Designing a nanobody against translation initiation factor IF-1

The target was bacterial translation initiation factor IF-1: MSRDDLIQLDGTVVEVLTDGNFKVETDTGQALLARLAGKLRKFRIRVILGDRVTVGVSPYDPSHGLILHRHREDNRGPAGPPPRRGNRR

The starting nanobody, numbered sequentially along its chain, was: QVQLVESGGGLVQAGDSLRLSCAASGRTDSILGAGWFRQAPGKERERVASINVQNGRTDYADSVKGRFTISRDNAKRTLYLQMNTLKPEDTAVYYCAALFSDLKVYWGQGTQVTVSS

The predicted pose of the binder on its target:
Amino acid sequence: MSRDDLIQLDGTVVEVLTDGNFKVETDTGQALLARLAGKLRKFRIRVILGDRVTVGVSPYDPSHGLILHRHREDNRGPAGPPPRRGNRR
Amino acid sequence: QVQLVESGGGLVQAGDSLRLSCAASGRTDSILGAGWFRQAPGKERERVASINVQNGRTDYADSVKGRFTISRDNAKRTLYLQMNTLKPEDTAVYYCAALFSDLKVYWGQGTQVTVSS
């Protein structure tokens, strides 16, 4: 059984919380708590304030979710240079 | 009151195709995401496919990749599941579910799909 038995939605990280939690706001203004999915932690994907993310939510508890994917910034936006993401040594 | 109604189920032979529909009525506020789930006798309900309404991104259970396609029609507020190359293992009650902007999920009543060998 796949670990992706979730309904997916997009949102923006509006708060980075303790214990690896994030507050993600949907485009309609609702907020949910989310943690990084194990895949993202395994690959050391970093999520910060303001990132666009895809969140998977259980249909039985949709106020808590897993961040499944971090989106790249829109590549049509020249005004916001990408942060200097650390290359891992 | 939100109503989700599935249709399009039935009895077919292995190798056939079916298209399921799920119509939403009763609310006009935004749907954030939706999906198709199924439950075979004696098994837990499982996700078959989901769609992110905001960007159209889809995701599929491994067992249906390449055979099933989820889609939607915004104008009709209808969710579809095109099921090709059906197998007896696809026999289940199929449910649609939608996550609305208030983070509430509504389920349909289900439609039976039976695939004989």

Each effect was judged from how a structure prediction model scored the interface, so neither structures nor outcomes were measured in a lab.

Round 1. L103G removed a CDR3 side chain that lay against the target's Gln30 and Leu32. Computed binding fell steeply, and the starting design was kept. The variant could not be placed reliably on the target, probably because glycine gave up a hydrophobic contact and made the loop more flexible.

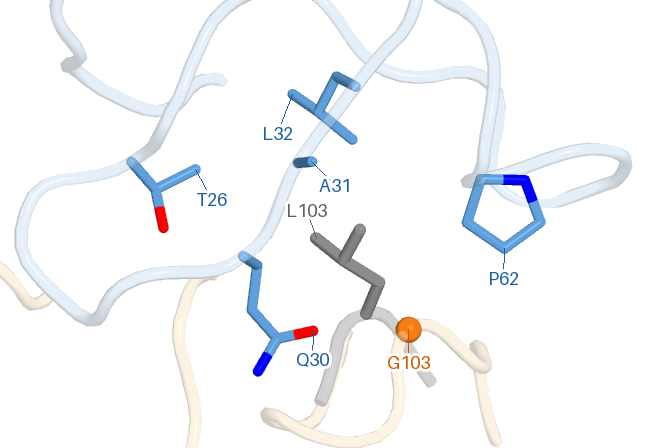
L103G is shown with the old side chain in gray, the new residue in orange, and target Thr26, Gln30, Ala31, Leu32 and Pro62 in blue. The close-ups each come from a single predicted structure, whose polar contacts are dashed; the description keeps to bonds found in a majority of the models.

Round 2. A34W/D102G changed a CDR1 alanine that grazed target Ile7 and a CDR3 aspartate that grazed target Gln30. The pair was inferior by the score and was dropped. No dependable structure emerged. Tryptophan may have been too bulky, or glycine may have loosened CDR3, but the effects could not be separated.

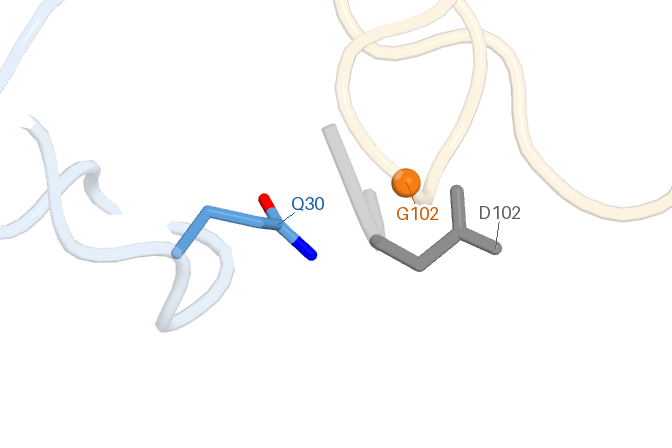
D102G is shown beside target Gln30.

Round 3. L32M/D59S replaced the binder's Leu32, which rested on target Leu9 and Thr26 from CDR1, and its Asp59, which lightly touched target Gln8 from CDR2. The edits were predicted to destabilize the complex and were discarded. Both new residues kept the old partners, while binder Leu99 gained contact with target Val57 and binder Asn52 lost contact with target Leu9. These small shifts did not explain the result.

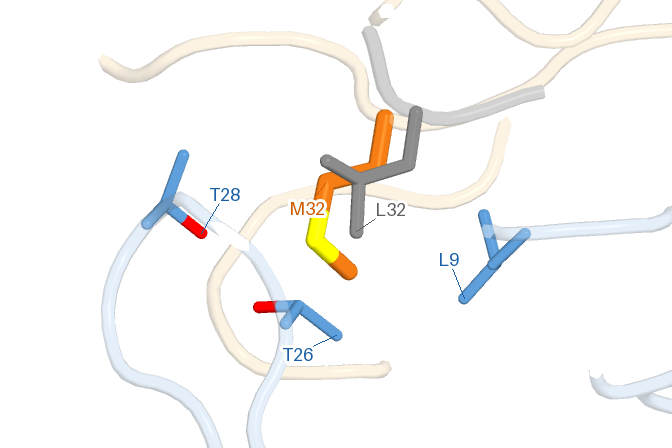
L32M is shown with target Leu9, Thr26 and Thr28.

Round 4. A34M/S101Q lengthened two binder side chains: Ala34, at the edge of target Ile7, and Ser101 in CDR3, which sat against target Thr28. Computed binding went up, making this the best design so far. Met34 still only brushed Ile7, while Gln101 made a backbone hydrogen bond to target Gln30. Binder Leu32 shifted from target Thr26 to Thr28 and Gln30, binder Phe37 reached target Leu6, and binder Arg47 let go of target Asp4 and Asp5. A closer fit around Gln30 may have helped, though neither edit could be credited alone.

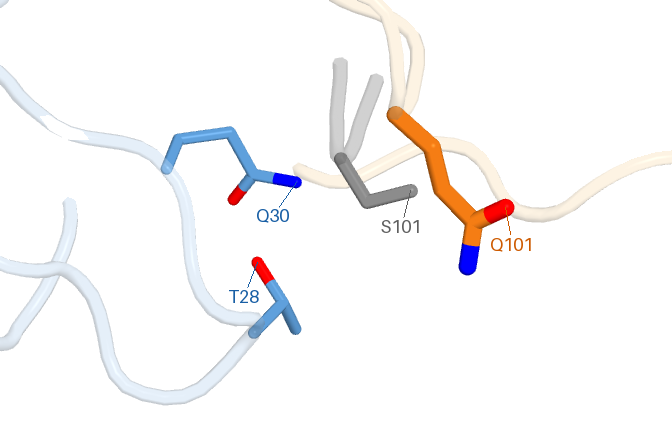
S101Q is shown with target Thr28 and Gln30.

Round 5. S50D put a negative charge in CDR2, where serine had made glancing contact with target Leu6, Ile7 and Gln8. By the score it was far inferior to the best design so far, and it was rejected. Asp50 did form a hydrogen bond to the backbone of Gln8. That bond probably could not repay the cost of stripping water from a carboxylate near hydrophobic residues.

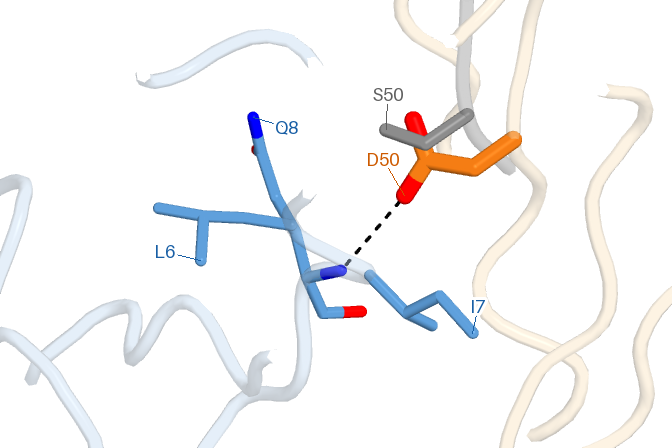
S50D is shown with target Leu6, Ile7 and Gln8.

Round 6. D29S removed a charge from a CDR1 position with no lasting target contact. The edit was predicted to stabilize the complex and was carried forward. Ser29 made no lasting contact either, and binder Leu99 lost its contact with target Leu9, so the contacts did not account for the gain. An indirect effect on loop shape or overall charge was possible.

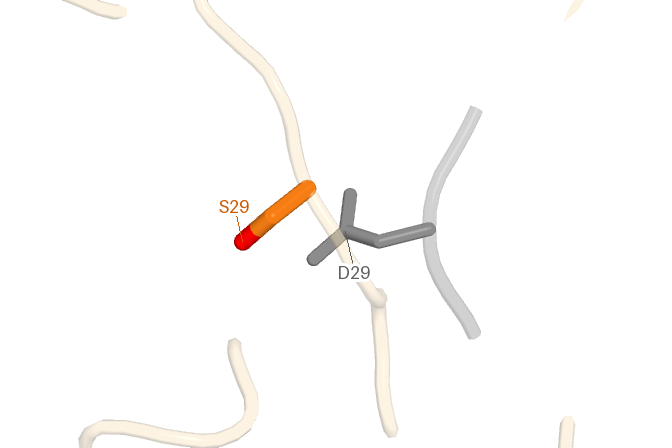
D29S is shown with no target residue near enough to draw.

Round 7. G33A added a methyl group to a CDR1 glycine that just reached target Ile7. Computed binding dropped sharply, and the edit was not adopted. Ala33 brushed target Ile7 and Leu9. Binder Phe37 gained contact with Ile7, binder Leu99 traded target Val57 for Leu9 and Pro62, and binder Asn52 lost a hydrogen bond to the backbone of target Gln8. The methyl may have fitted poorly among these particular neighbors, but the contacts gave no clear cause.

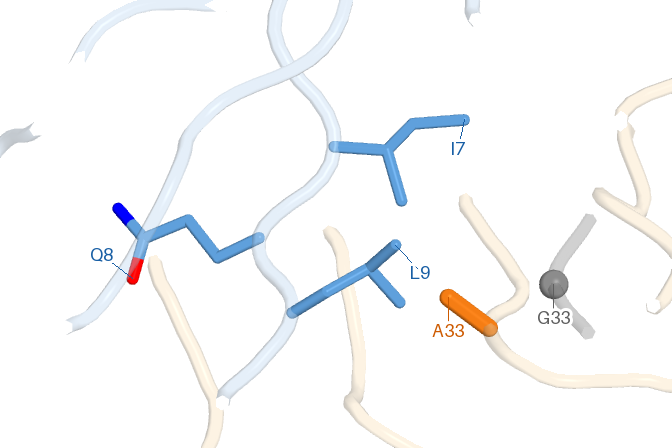
G33A is shown with target Ile7, Gln8 and Leu9.

Round 8. S50Y/I51F/R57K/V105R altered two binder loops. In CDR2, Ser50 had hydrogen-bonded to the backbone of target Leu6, while Ile51 and Arg57 had skimmed target Ile7 and Asp10, respectively. In CDR3, Val105 had rested on target Pro59 and Pro62. The set was predicted to destabilize the complex severely and was abandoned. No reliable arrangement was found. Crowding by tyrosine or a long, charged arginine beside the prolines was plausible, but no single edit could be blamed.

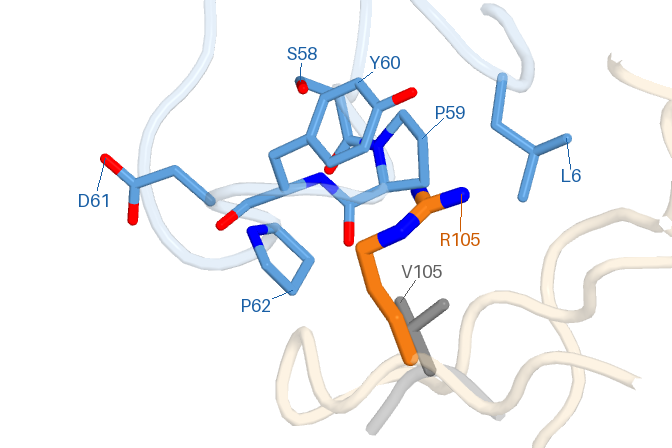
V105R is shown with the variant laid onto the earlier design's pose, beside target Leu6 and Ser58 through Pro62.

Round 9. G33A/S50T/D102S/V105T made modest changes in all three loops. Binder Gly33 had grazed target Ile7, Ser50 had bonded to the target's Leu6 backbone, Asp102 had lacked a steady partner, and Val105 had lain on target Pro59 and Pro62. The combination was superior by the score and became the best design so far. Thr50 settled against Ile7, and Thr105 both touched Pro59 and hydrogen-bonded to its backbone. Ala33 made only light contacts, and Ser102 no steady ones. In the binder's framework, Phe37 gained contact with Ile7, and Arg47 formed backbone-mediated hydrogen bonds with target Asp4 and Asp5. Threonine, offering both a methyl and a hydroxyl, may have suited this mix of nonpolar side chains and exposed backbone. The penalty seen for G33A alone was apparently removed or outweighed by its companions.

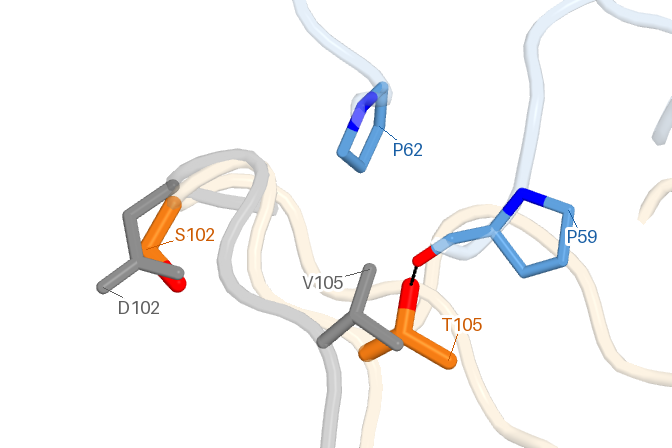
V105T and D102S are shown with target Pro59 and Pro62.

Round 10. R57Q/L99M replaced binder Arg57, which now formed a salt bridge with target Asp10, and Leu99 in CDR3, which nestled among target Ile7, Leu9 and Pro62. Computed binding went down by a wide margin, so both original residues stayed. Gln57 found no steady partner, and Met99 touched target Ile7 and Val57. Binder Leu103 lost target Ser63, and binder Thr105 lost its bond to the target's Pro59 backbone. The broken charge pair, the rearranged hydrophobic cluster, or both could have been responsible.

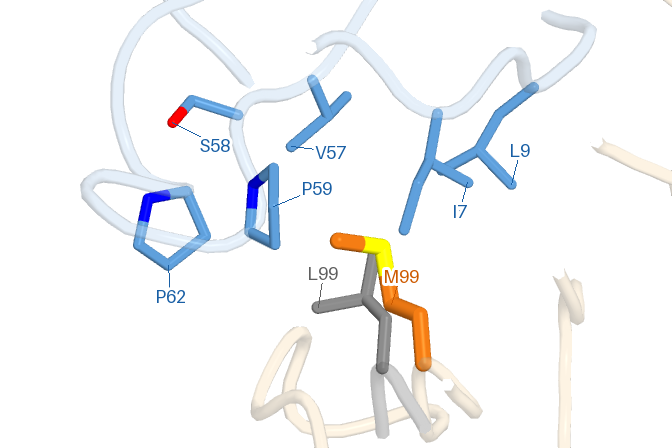
L99M is shown with target Ile7, Leu9, Val57, Ser58, Pro59 and Pro62.

Round 11. L32I swapped the binder's Leu32, then lying against target Leu9 and Gln30, for its isomer. Computed binding was essentially unchanged, and leucine was retained. Ile32 touched target Leu9 and Thr28, while binder Gln101 exchanged its packing against Gln30 for a backbone hydrogen bond. The position seemed to tolerate different branching in a hydrophobic side chain that still reached Leu9.

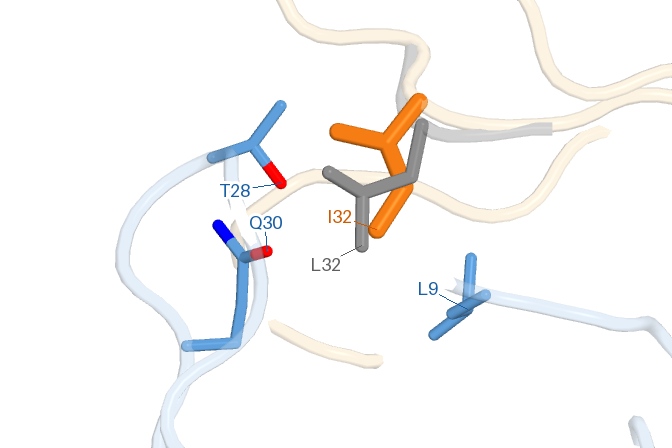
L32I is shown with target Leu9, Thr28 and Gln30.

Round 12. L32S/L103F changed two binder leucines, the first touching target Leu9 and Gln30, the second target Gln30, Leu32, Pro62 and Ser63. The variant was inferior by the score and was set aside. Ser32 hydrogen-bonded to target Thr28 and Gln30 but left Leu9. Phe103 kept the old partners and added target Ala31, and binder Arg57 and Phe100 gained hydrogen bonds to target Gln8 and Gln30, respectively. Uncovering Leu9 may have outweighed these additions, although a poor fit of the phenyl ring could not be excluded.

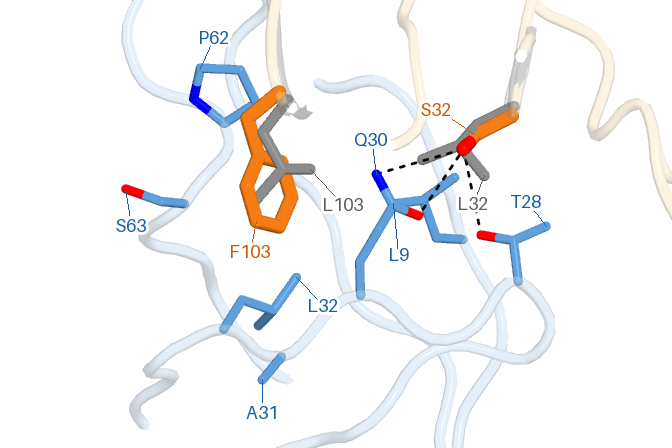
L103F and L32S are shown with target Leu9, Thr28, Gln30, Ala31, Leu32, Pro62 and Ser63.

Round 13. L103T placed threonine where leucine had spanned target Gln30, Leu32, Pro62 and Ser63. It was predicted to destabilize the complex greatly and was not kept. The model could not settle on a binding arrangement. Threonine was probably too short, and perhaps too polar, to bridge these two stretches of the target.

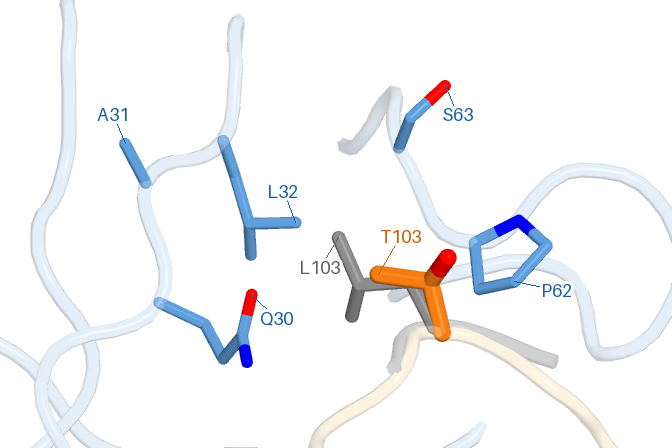
L103T is shown with target Gln30, Ala31, Leu32, Pro62 and Ser63.

Round 14. A33N/Q101E changed binder Ala33, in light contact with target Ile7 and Leu9, and binder Gln101, which leaned on target Gln30. The pair proved far inferior by the score and was discarded. With no trustworthy structure, the cause remained open. Asparagine may have pushed a polar group against hydrophobic residues, or glutamate may have added unwelcome charge to a target face that already carried several aspartates.

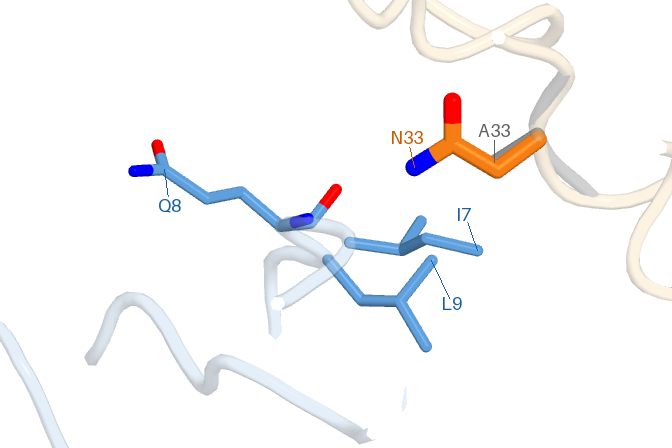
A33N is shown with the variant laid onto the earlier design's pose, beside target Ile7, Gln8 and Leu9.

Round 15. L103V put another hydrophobic residue in place of the leucine touching target Gln30, Leu32, Pro62 and Ser63. Computed binding plunged, and leucine stayed. As with glycine and threonine, the binder could not be positioned with confidence. Since valine is nonpolar but shorter, the site appeared to need leucine's reach and shape as well as its hydrophobicity.

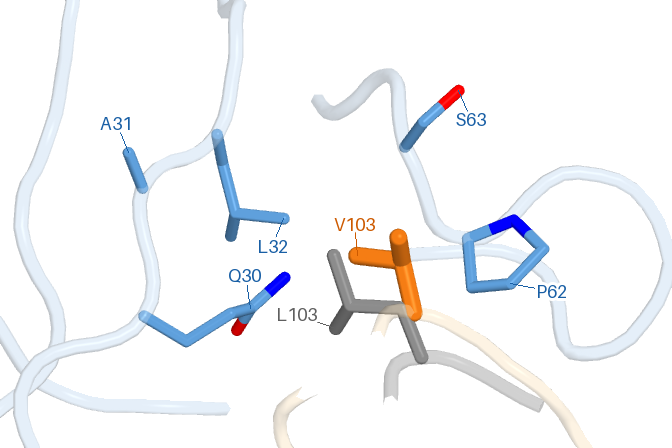
L103V is shown with target Gln30, Ala31, Leu32, Pro62 and Ser63.

Round 16. L32T introduced a hydroxyl where the binder's leucine met target Leu9 and Gln30. The edit was predicted to destabilize the complex and was dropped. Thr32 touched target Thr28 and Gln30 and hydrogen-bonded to the latter, but lost Leu9. Binder Gln54 reached target Asp27, and binder Phe100 and Gln101 gained hydrogen bonds, although Gln101 no longer leaned on Gln30. As with serine, extra polar contacts seemed a poor exchange for hydrophobic cover over Leu9.

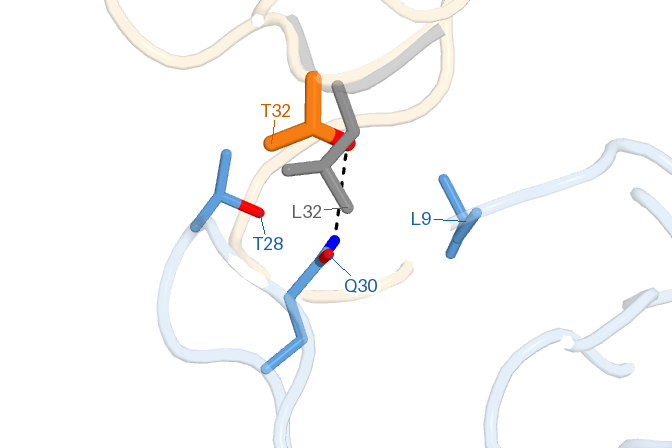
L32T is shown with target Leu9, Thr28 and Gln30.

Round 17. D59H replaced a CDR2 aspartate that by now lay against target Gln8 and hydrogen-bonded to it. Computed binding went down, and aspartate was retained. His59 preserved both interactions, so the contacts left the decline unexplained.

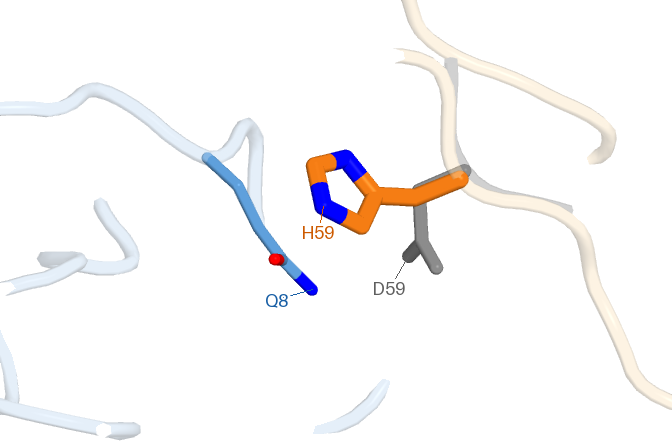
D59H is shown beside target Gln8.

The best design overall came from round 9 and carried D29S/G33A/A34M/S50T/S101Q/D102S/V105T. It was far superior to the start by the score, and its interface was predicted with confidence. Its sequence was: QVQLVESGGGLVQAGDSLRLSCAASGRTSSILAMGWFRQAPGKERERVATINVQNGRTDYADSVKGRFTISRDNAKRTLYLQMNTLKPEDTAVYYCAALFQSLKTYWGQGTQVTVSS

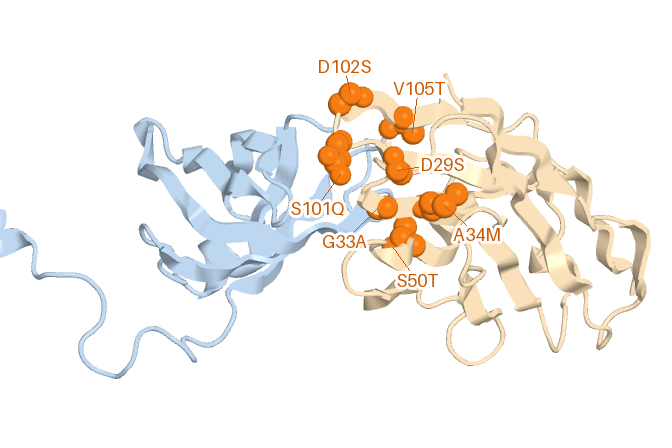
The final complex is shown with the target in pale blue, the binder in pale orange, and side chains that differ from the start as orange spheres.

The predictions favored a binder with a closely fitted hydrophobic center. The clearest preference was for leucine at binder position 103, spanning target Gln30, Leu32, Pro62 and Ser63. Binder position 32 did best with leucine or isoleucine over target Leu9. Binder Leu99 covered target Ile7, Leu9 and Pro62, while the unedited framework residues Phe37 and Trp107 together covered target Ile7, Pro59 and Tyr60.

Around that center, the favored design paired binder Arg57 and Asn55 with target Asp10, binder Asp59 with target Gln8, and binder Arg47 with target Asp4 and Asp5. It also set binder Thr50, Gln101 and Thr105 against target Ile7, Gln30 and Pro59, respectively, though these three arrived only in combinations. Serine was preferred to aspartate at binder position 29 despite making no steady contact.

On the binder, the predictions argued against shortening Leu103, putting a small polar residue at 32, and placing aspartate at 50 or histidine at 59. Replacing Arg57 and Leu99 together was also costly, and alanine at 33 was accepted only alongside other edits. Added hydrogen bonds did not raise computed binding when they came at the expense of hydrophobic contact with target Leu9.